Engineer: Which surface does the binder cover? Here are the sequences.

The target, an amino acid permease from Chloroflexota: MTNLTLPAQNNTLPLRPKDVHHRVIVPVAELDRVSLQSLAYARSISHHVTAAHVAMDEQEVEMVQSKWERLQNRLSEEEETYLVVVESPYRSLLRPLLAYIDTVHALYPEDTLTVILPEFVVAHWWEYYLHNQTAFHLKTALLARSDIVVTDIPQHLRGRTIEEGEEHMNDPQT

The starting minibinder: MSKKRQIRIRLAELLAILKLIKIAKGKSPKKRKEVIKILRIMLRGFGNGSTKKIIKKVIKILRQ

The two are predicted to dock like this:
């Protein structure tokens, strides 16, 4: 019988499928349909799913916790996931999210950590950056961290992405 | 009822915990003991159960 215990390699992804133990963090700015779809996808591949929200004050913490409770009451217990709220006095979302991701990464070295992000599909590249700024910066920062997987879930904005925004400028008057 | 499956942590607490993990990681048993001592003091000082759970997990990992 060969020894199946290998020295820990915290900086590399597993080489064998049986060694992949998924843990998923889903950063959420709002608890909207996009976030819920991302969480449902995450829960389909892992039993260890966390929604991570950054709140700037106590009022925001209470609001997001209350909304989370209502949303989770609509699910069976097996479908429920964790909400983590990082309370930050700063406006930037990047540092609190990275701090949480790094902490989870260090706490669960046996797991394969995935960060799931929405990717808003838009008609023009300048709109892309406006809608995906936090996700872009977070992905860039995560590139410097070995063995963290990033998964993008594309989101098409109500069919208007291809039609452009000119329809709003041409609203007819009758 | 209780707020099942919810965790709240302040950024300062999270950063302090992360810094202690980094100080102890891959270091001598003496350094790890020093960090565990600090973490135990933090357990007495922090008021919320979510932060205490994280600290207990860190201590468990460092004792390995």
């Amino acid at each position: 019988m060969t020894n199946l215990t290998l020295p820990a390699q915290n900086n590399t992804l597993p080489l064998r499928p049986k060694d992949v133990h998924h843990r998923v963090i889903v950063p959420v700015a709002e608890l909207d349909r996009v976030s819920l779809q991302s969480l449902a996808y995450a829960r389909s591949i892992s039993h260890h799913v966390t929604a991570a929200h950054v709140a700037m004050d106590e009022q925001e913490v209470e609001m997001v916790q209350s909304k989370w409770e209502r949303l989770q009451n609509r699910l069976s217990e097996e479908e429920e996931t964790y909400l983590v709220v990082v309370e930050s006095p700063y406006r930037s979302l990047l540092r609190p999210l990275l701090a949480y991701i790094d902490t989870v990464h260090a706490l669960y070295p046996e797991d394969t950590l995935t960060v799931i992000l929405p990717e808003f599909v838009v008609a023009h590249w300048w709109e892309y950056y406006l809608h995906n700024q936090t996700a872009f910066h977070l992905k860039t920062a995560l590139l410097a961290r070995s063995d963290i997987v990033v998964t993008d879930i594309p989101q098409h904005l109500r069919g208007r992405t291809i039609e452009e925004g000119e329809e709003h400028m041409n609203d007819p008057q009758t | 009822m209780s707020k099942k499956r919810q965790i709240r942590i302040r950024l300062a607490e999270l950063l302090a915990i992360l810094k202690l993990i980094k100080i102890a990681k891959g270091k001598s048993p003496k350094k790890r003991k020093e960090v565990i001592k600090i973490l135990r003091i933090m357990l007495r000082g922090f008021g919320n159960g979510s932060t205490k759970k994280i600290i207990k997990k860190v201590i468990k990992i460092l004792r390995q």

Analyst: It covers the edge of a target strand, T81 to E87, and the neighbouring helix, from P96 to L107. The binder pairs its own strand with that edge and rests helical side chains alongside. All structures and outcomes here are computed, not measured, with binding changes reflecting how a structure prediction model rates each interface. Replacements are always in the binder, and the residues they contact are the target's. The reference is the best design so far, initially the starting one.

Engineer: Take Q6R with R8L. In the binder's strand, Q6 lies against target Q65, W68 and L83, while R8 touches V61 and forms salt bridges with E58 and E87. What is the predicted consequence for binding?

Analyst: Greatly reduced binding, with no reliable placement on the target. Leucine cannot form those salt bridges and arginine may fit poorly at position 6, but their effects cannot be separated.

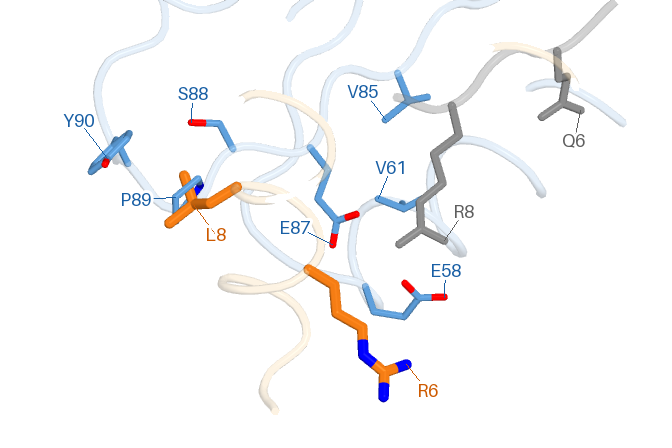
Q6R and R8L overlaid on the reference pose near target E58, V61 and E87, with old side chains gray, new ones orange and target residues blue. Only one of the repeated predictions is pictured each time, with dashes for its possible hydrogen bonds; the description keeps to bonds found in a majority of the models.

Engineer: Now L14F with I61A. L14, in the binder's first helix, sits among target V86, A99, Y100 and T103; I61, in its third, touches L107. Is this design or the reference expected to bind more tightly?

Analyst: The reference, by far. The model cannot settle on a pose. A phenyl ring may crowd the largely nonpolar site around position 14, while alanine offers less surface to L107.

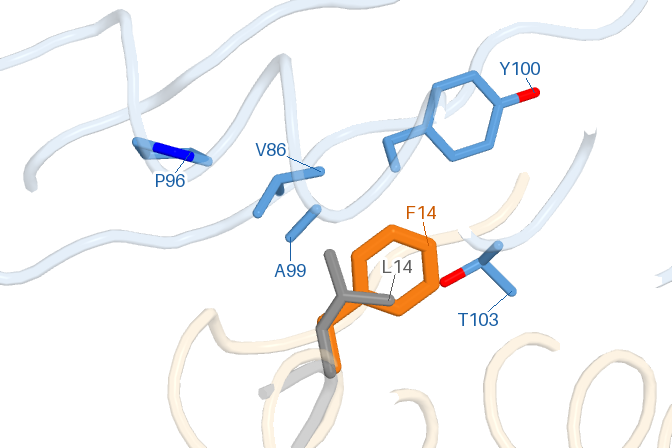
L14F beside target V86, A99, Y100 and T103.

Engineer: Consider R5L, K25R and I61M. Loop residue R5 forms a salt bridge with target E80, hydrogen bonds to the E77 and E80 backbones, touches T81 and Y82, and pairs with the L83 backbone. K25 has no lasting contact, and I61 meets L107. Is predicted binding better, worse or the same?

Analyst: About the same, so the reference stays. L5 keeps T81, Y82 and the backbone pairing, M61 keeps L107, and R25 only grazes the target. Binder K57 gains a hydrogen bond to Y108. Arginine's polar contacts at position 5 seem dispensable here, though gains could mask their loss.

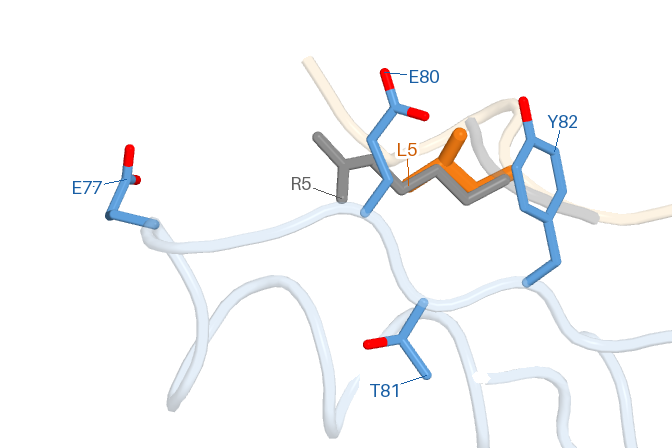
R5L near target E77, E80, T81 and Y82.

Engineer: What do the predictions make of K3A, R8F and K25L? Loop residue K3 brushes target E69, R8 bridges to E58 and E87, and K25 has no regular partner.

Analyst: Much weaker binding, and an uncertain pose. All three remove positive charge from a binder facing many glutamates, which may contribute, as may the bulk of a ring at position 8.

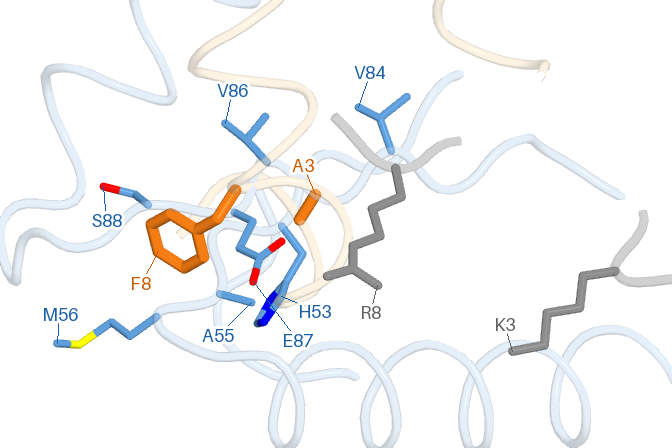
R8F and K3A overlaid on the reference pose, with target M56, V86 and E87.

Engineer: Compare R5K, L14S and L18Q with the reference. R5 engages target E80 and Y82, L14 sits by V86 and Y100, and L18, a helical turn along, touches D102. Which is predicted to bind more tightly?

Analyst: The reference, by a wide margin; this design has no dependable pose. Lysine preserves the charge, so I would sooner suspect small, polar serine in leucine's nonpolar site, though nothing isolates it.

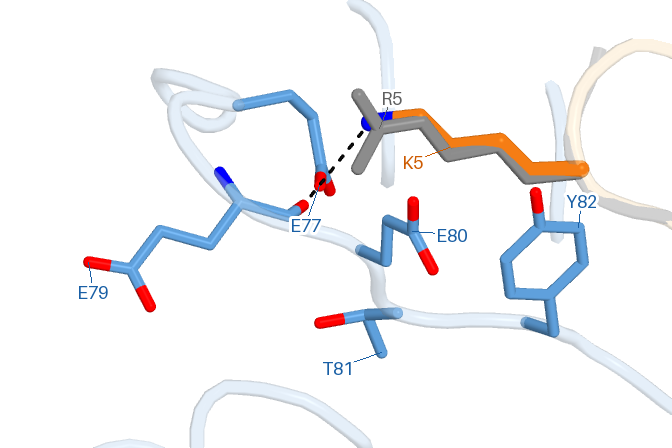
R5K beside target E77, E79, E80 and Y82.

Engineer: Next come R5D, R8Y and L11A. Both arginines pair with target glutamates. L11, starting the first helix, bonds backbone to backbone with E87 and touches S88, Y90 and P96. Better, worse or the same in the model?

Analyst: Far worse, with no convincing complex. Aspartate could repel E80, tyrosine cannot form salt bridges, and alanine may be too short to cover P96.

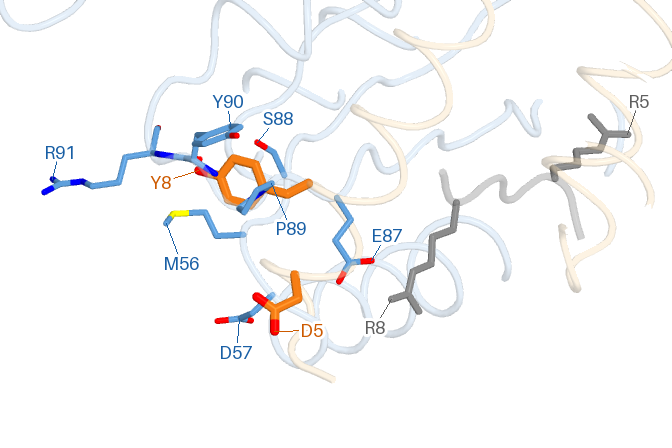
R5D and R8Y overlaid on the reference pose, with target D57, E87 and Y90.

Engineer: Summarise the expected effect of R10V with V58S. Strand residue R10 forms a salt bridge with target E87, and V58, in the third helix, touches L107.

Analyst: Sharply reduced binding, with the binder's position unresolved. One replacement removes a charge partner for E87 and the other puts a hydroxyl where nonpolar groups met. Either could matter.

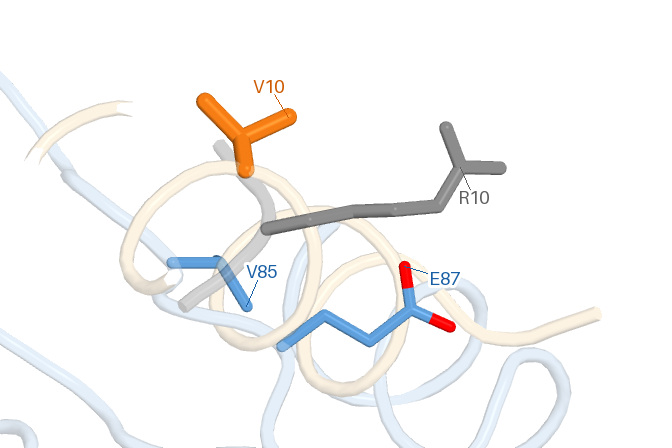
R10V overlaid on the reference pose beside target V85 and E87.

Engineer: How about K4G, R5L and R10Y? Loop residue K4 has no stable contact, R5 engages target E80, T81 and Y82, and R10 pairs with E87. Which design do the predictions prefer?

Analyst: The reference, strongly. G4 skims W68 and Q72, L5 keeps Y82 and L83, and Y10 touches E87 without a salt bridge. Binder I7 loses Y82. Since R5L was tolerated earlier, glycine's flexibility or the lost charges at positions 4 and 10 are likelier causes.

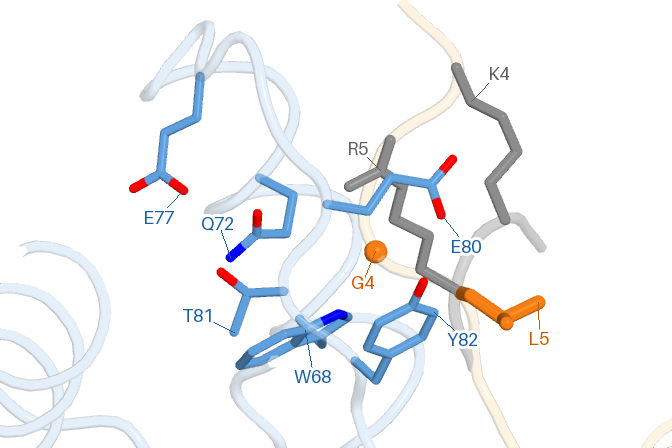
R5L and K4G with target W68, Q72, E80 and Y82.

Engineer: Take I9Y, K25Y and I61V. I9 pairs with the backbone of target V85 and E87 and rests on V86, K25 has no steady partner, and I61 touches L107. Is the prediction better, worse or unchanged?

Analyst: Much worse, without a trustworthy pose. Tyrosine can make the same backbone bonds, but its ring might force the strands apart. The other replacements could also contribute.

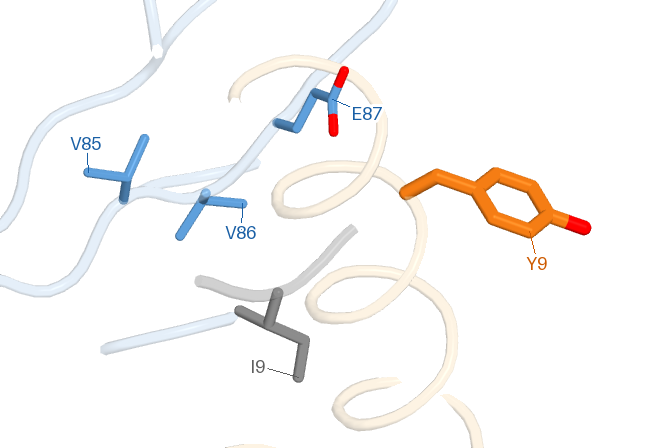
I9Y overlaid on the reference pose beside target V85, V86 and E87.

Engineer: Now I7L, L11M and L18Q. Strand residue I7 touches target Y82 and V84 and pairs with L83 and V85. L11 covers S88, Y90 and P96, and L18 meets D102. What happens to predicted binding?

Analyst: It is reduced. M11 also reaches R95, and Q18 hydrogen bonds to T103 and the A99 backbone. But L7 loses Y82, and binder I9 loses V86. The new contacts may not repay looser packing along the strand, where beta-branched isoleucine is generally more at home than leucine.

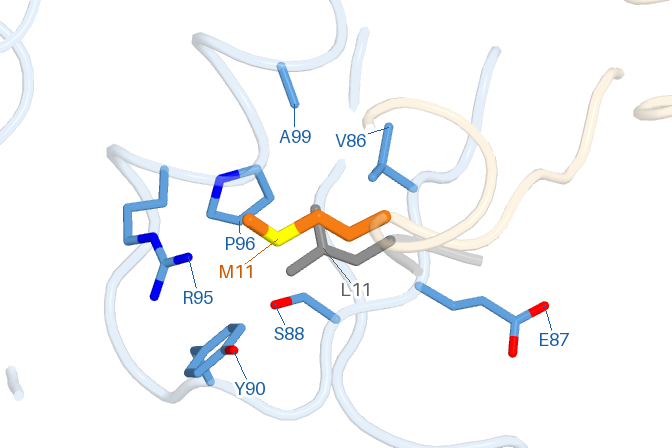
L11M among target S88, Y90, R95 and P96.

Engineer: Set I7K, L11I and L18F against the reference. I7 lies on target Y82 and V84, L11 on P96, and L18 on D102. Which should bind more tightly in the model?

Analyst: The reference, by a long way, and this design finds no clear pose. Lysine brings a charge to a nonpolar patch, a plausible cost, although the altered helix side chains may share responsibility.

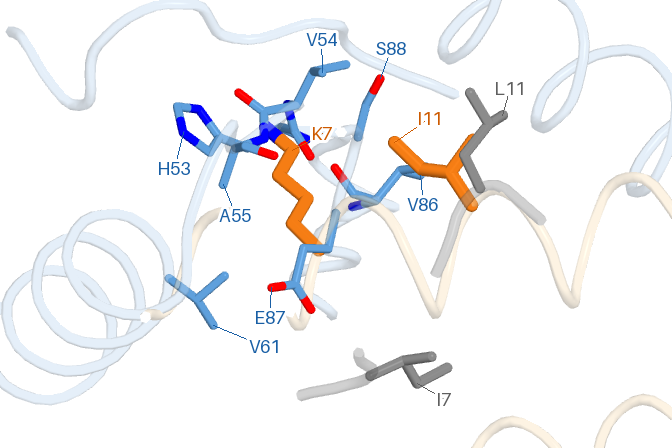
L11I and I7K overlaid on the reference pose, with target V61, V86 and E87.

Engineer: And K3L with L11N? K3 just reaches target E69, while L11 touches S88, Y90 and P96. Is predicted binding better, worse or similar?

Analyst: Far worse. L3 still grazes E69, and N11 keeps S88, P96 and the E87 backbone bond but loses Y90. Polar asparagine may cover this site poorly, but so small a contact change does not explain so large a drop.

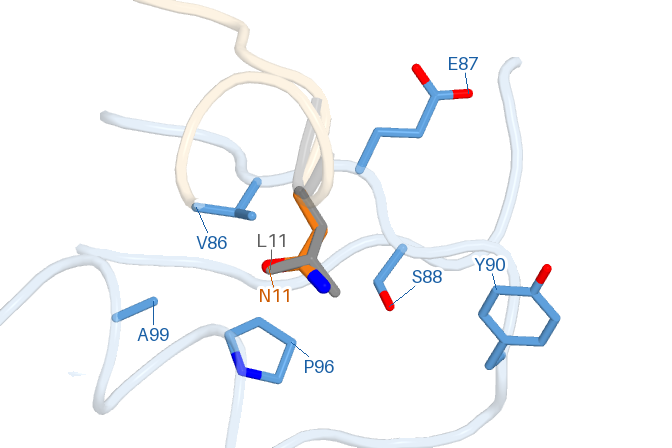
L11N near target S88, Y90 and P96.

Engineer: What is the computed effect of L11M with L14F? These helix leucines cover adjacent patches, around target P96 and Y100.

Analyst: Greatly weakened binding, with no firm placement. M11 appeared earlier in a design that kept its pose, whereas F14 has not. That suggests crowding at position 14, without proving it.

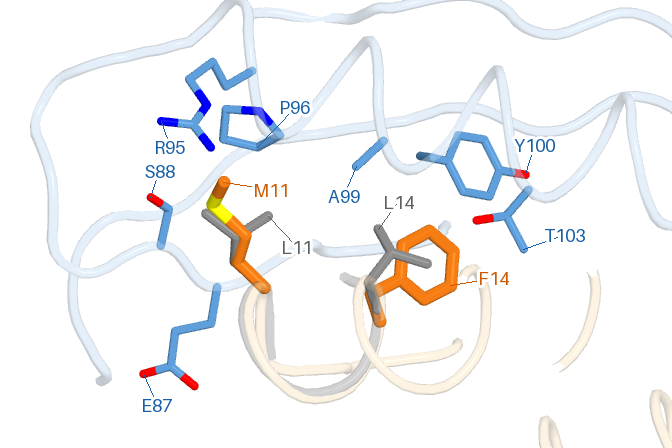
L11M and L14F with target P96, A99, Y100 and T103.

Engineer: Consider K4Y with I36K. Neither K4, in the loop, nor I36, in the second helix, has a lasting target contact. Does the model favor this design or the reference?

Analyst: This design, which becomes the reference. Y4 rests on target Q72 and K36 on L107. Binder L39 also meets L107, R40 hydrogen bonds to its backbone, and L18 gains A99, while V58 and I61 leave L107. The second helix thus takes over that site from the third, perhaps seating better. Neither replacement can be credited alone.

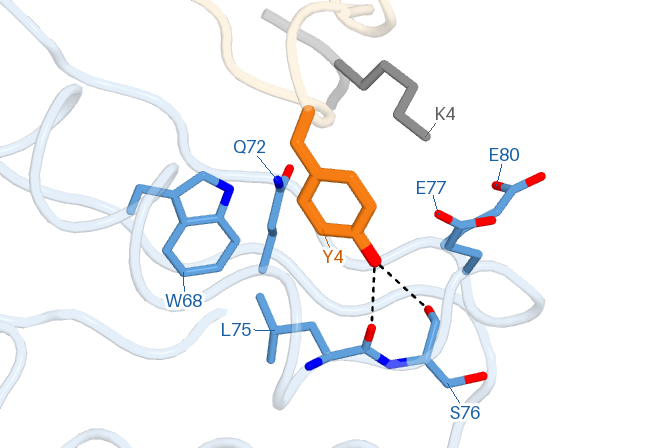
K4Y near target W68, Q72 and L75.

Engineer: On that new reference, take L14M with R44F. L14 touches target V86, A99, Y100 and T103. R44, in the second helix, forms a salt bridge with E80 and lies against Y82. Is the prediction better, worse or the same?

Analyst: Much worse. M14 loses T103, and F44 makes no sustained contact. Binder L18 also loses T103, and K36 and R40 stop packing against L107. Losing the salt bridge or leucine's branched shape may unsettle both helices.

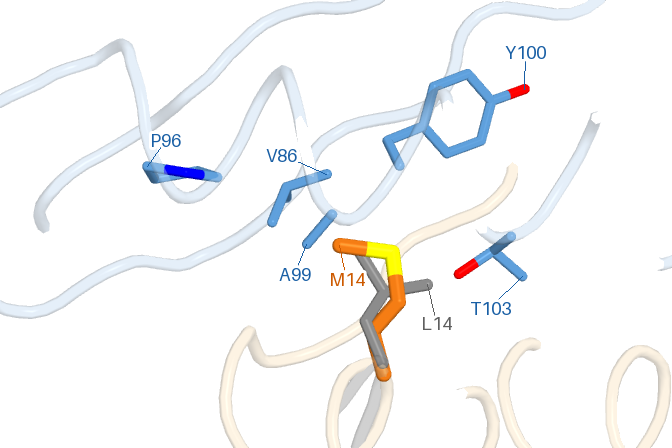
L14M beside target V86, A99, Y100 and T103.

Engineer: Summarise the prediction for R5W with L14A. R5 now bonds to the backbone of target E77, E79 and L83 and touches Y82; L14 occupies its site by Y100.

Analyst: Strongly reduced binding and no credible pose. Alanine could leave a hollow, which would fit a need for leucine's size and shape, but bulky tryptophan is also a suspect.

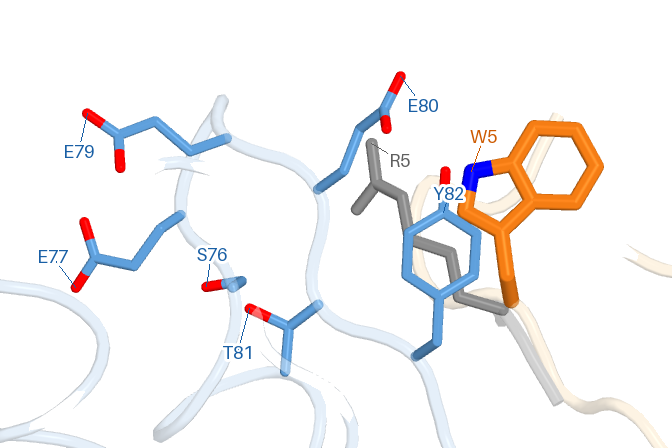
R5W near target E77, E79 and Y82.

Engineer: Compare R8E plus L14F with the reference. R8 pairs with target E58 and E87, and L14 nestles between V86 and the target helix. Which has the tighter predicted binding?

Analyst: The reference, by far; the pose is indeterminate. Glutamate would face like charges, and phenylalanine may again be too large.

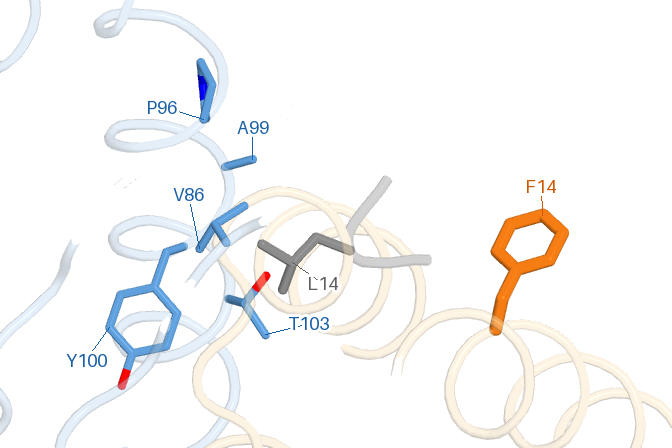
L14F overlaid on the reference pose among target V86, A99, Y100 and T103.

Engineer: Take R8T, K22R and L39F. R8 has its salt bridges and touches target V61, K22 in the first helix has no regular partner, and L39 lies on L107. Better, worse or the same in the model?

Analyst: Better, so this becomes the reference. T8 touches V61 and V85 and hydrogen bonds to Q65. F39 keeps L107, and R22 brushes D102. Binder Q6 loses W68, L11 loses Y90 and L18 loses A99. The salt bridges at position 8 are therefore not essential here. Compact, beta-branched threonine may suit the strand better than the leucine, rings or glutamate tried before, though the gain belongs to the whole set.

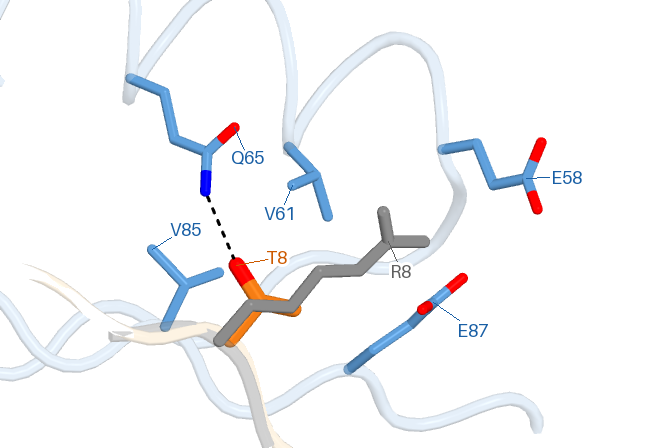
R8T among target E58, V61, Q65, V85 and E87.

Engineer: Which design is best overall?

Analyst: That one, carrying K4Y, R8T, K22R, I36K and L39F. It is predicted to bind far better than the start, with a confidently modelled interface.

Its sequence: MSKYRQITIRLAELLAILKLIRIAKGKSPKKRKEVKKIFRIMLRGFGNGSTKKIIKKVIKILRQ

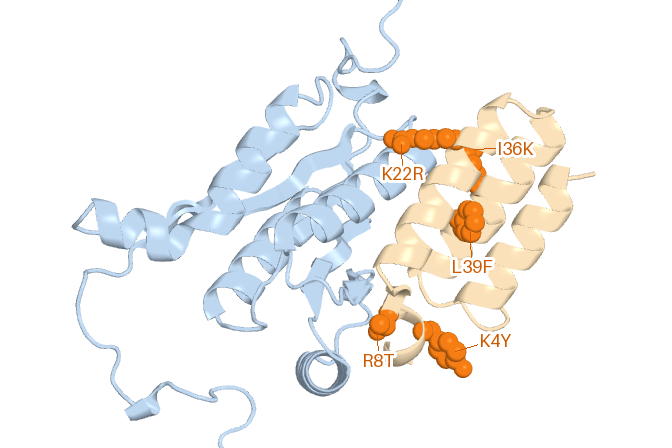
The final complex, with the target pale blue, the binder pale orange and side chains differing from the start as orange spheres.

Engineer: What does this target want from a binder?

Analyst: The predictions favor a strand paired with target L83, V85 and E87 through the backbone of binder positions 5, 7, 9 and 11. They favor isoleucine at 7 and 9, and a compact hydrogen-bonding side chain such as threonine at 8, beside target Q65.

Against the target helix, they favor nonpolar binder residues: L11 on P96, L14 by A99, Y100 and T103, and I21 on A106 and L107. Binder K36, F39 and R40 gather around L107, with R40 also pairing with E110, while R44 rests on Y82.

They disfavor replacing binder L11 or L14, putting rings at 8 or 9, placing acids opposite the target's glutamates, and removing the arginine at 10 or 44. Because every design combined replacements, these preferences remain inferences.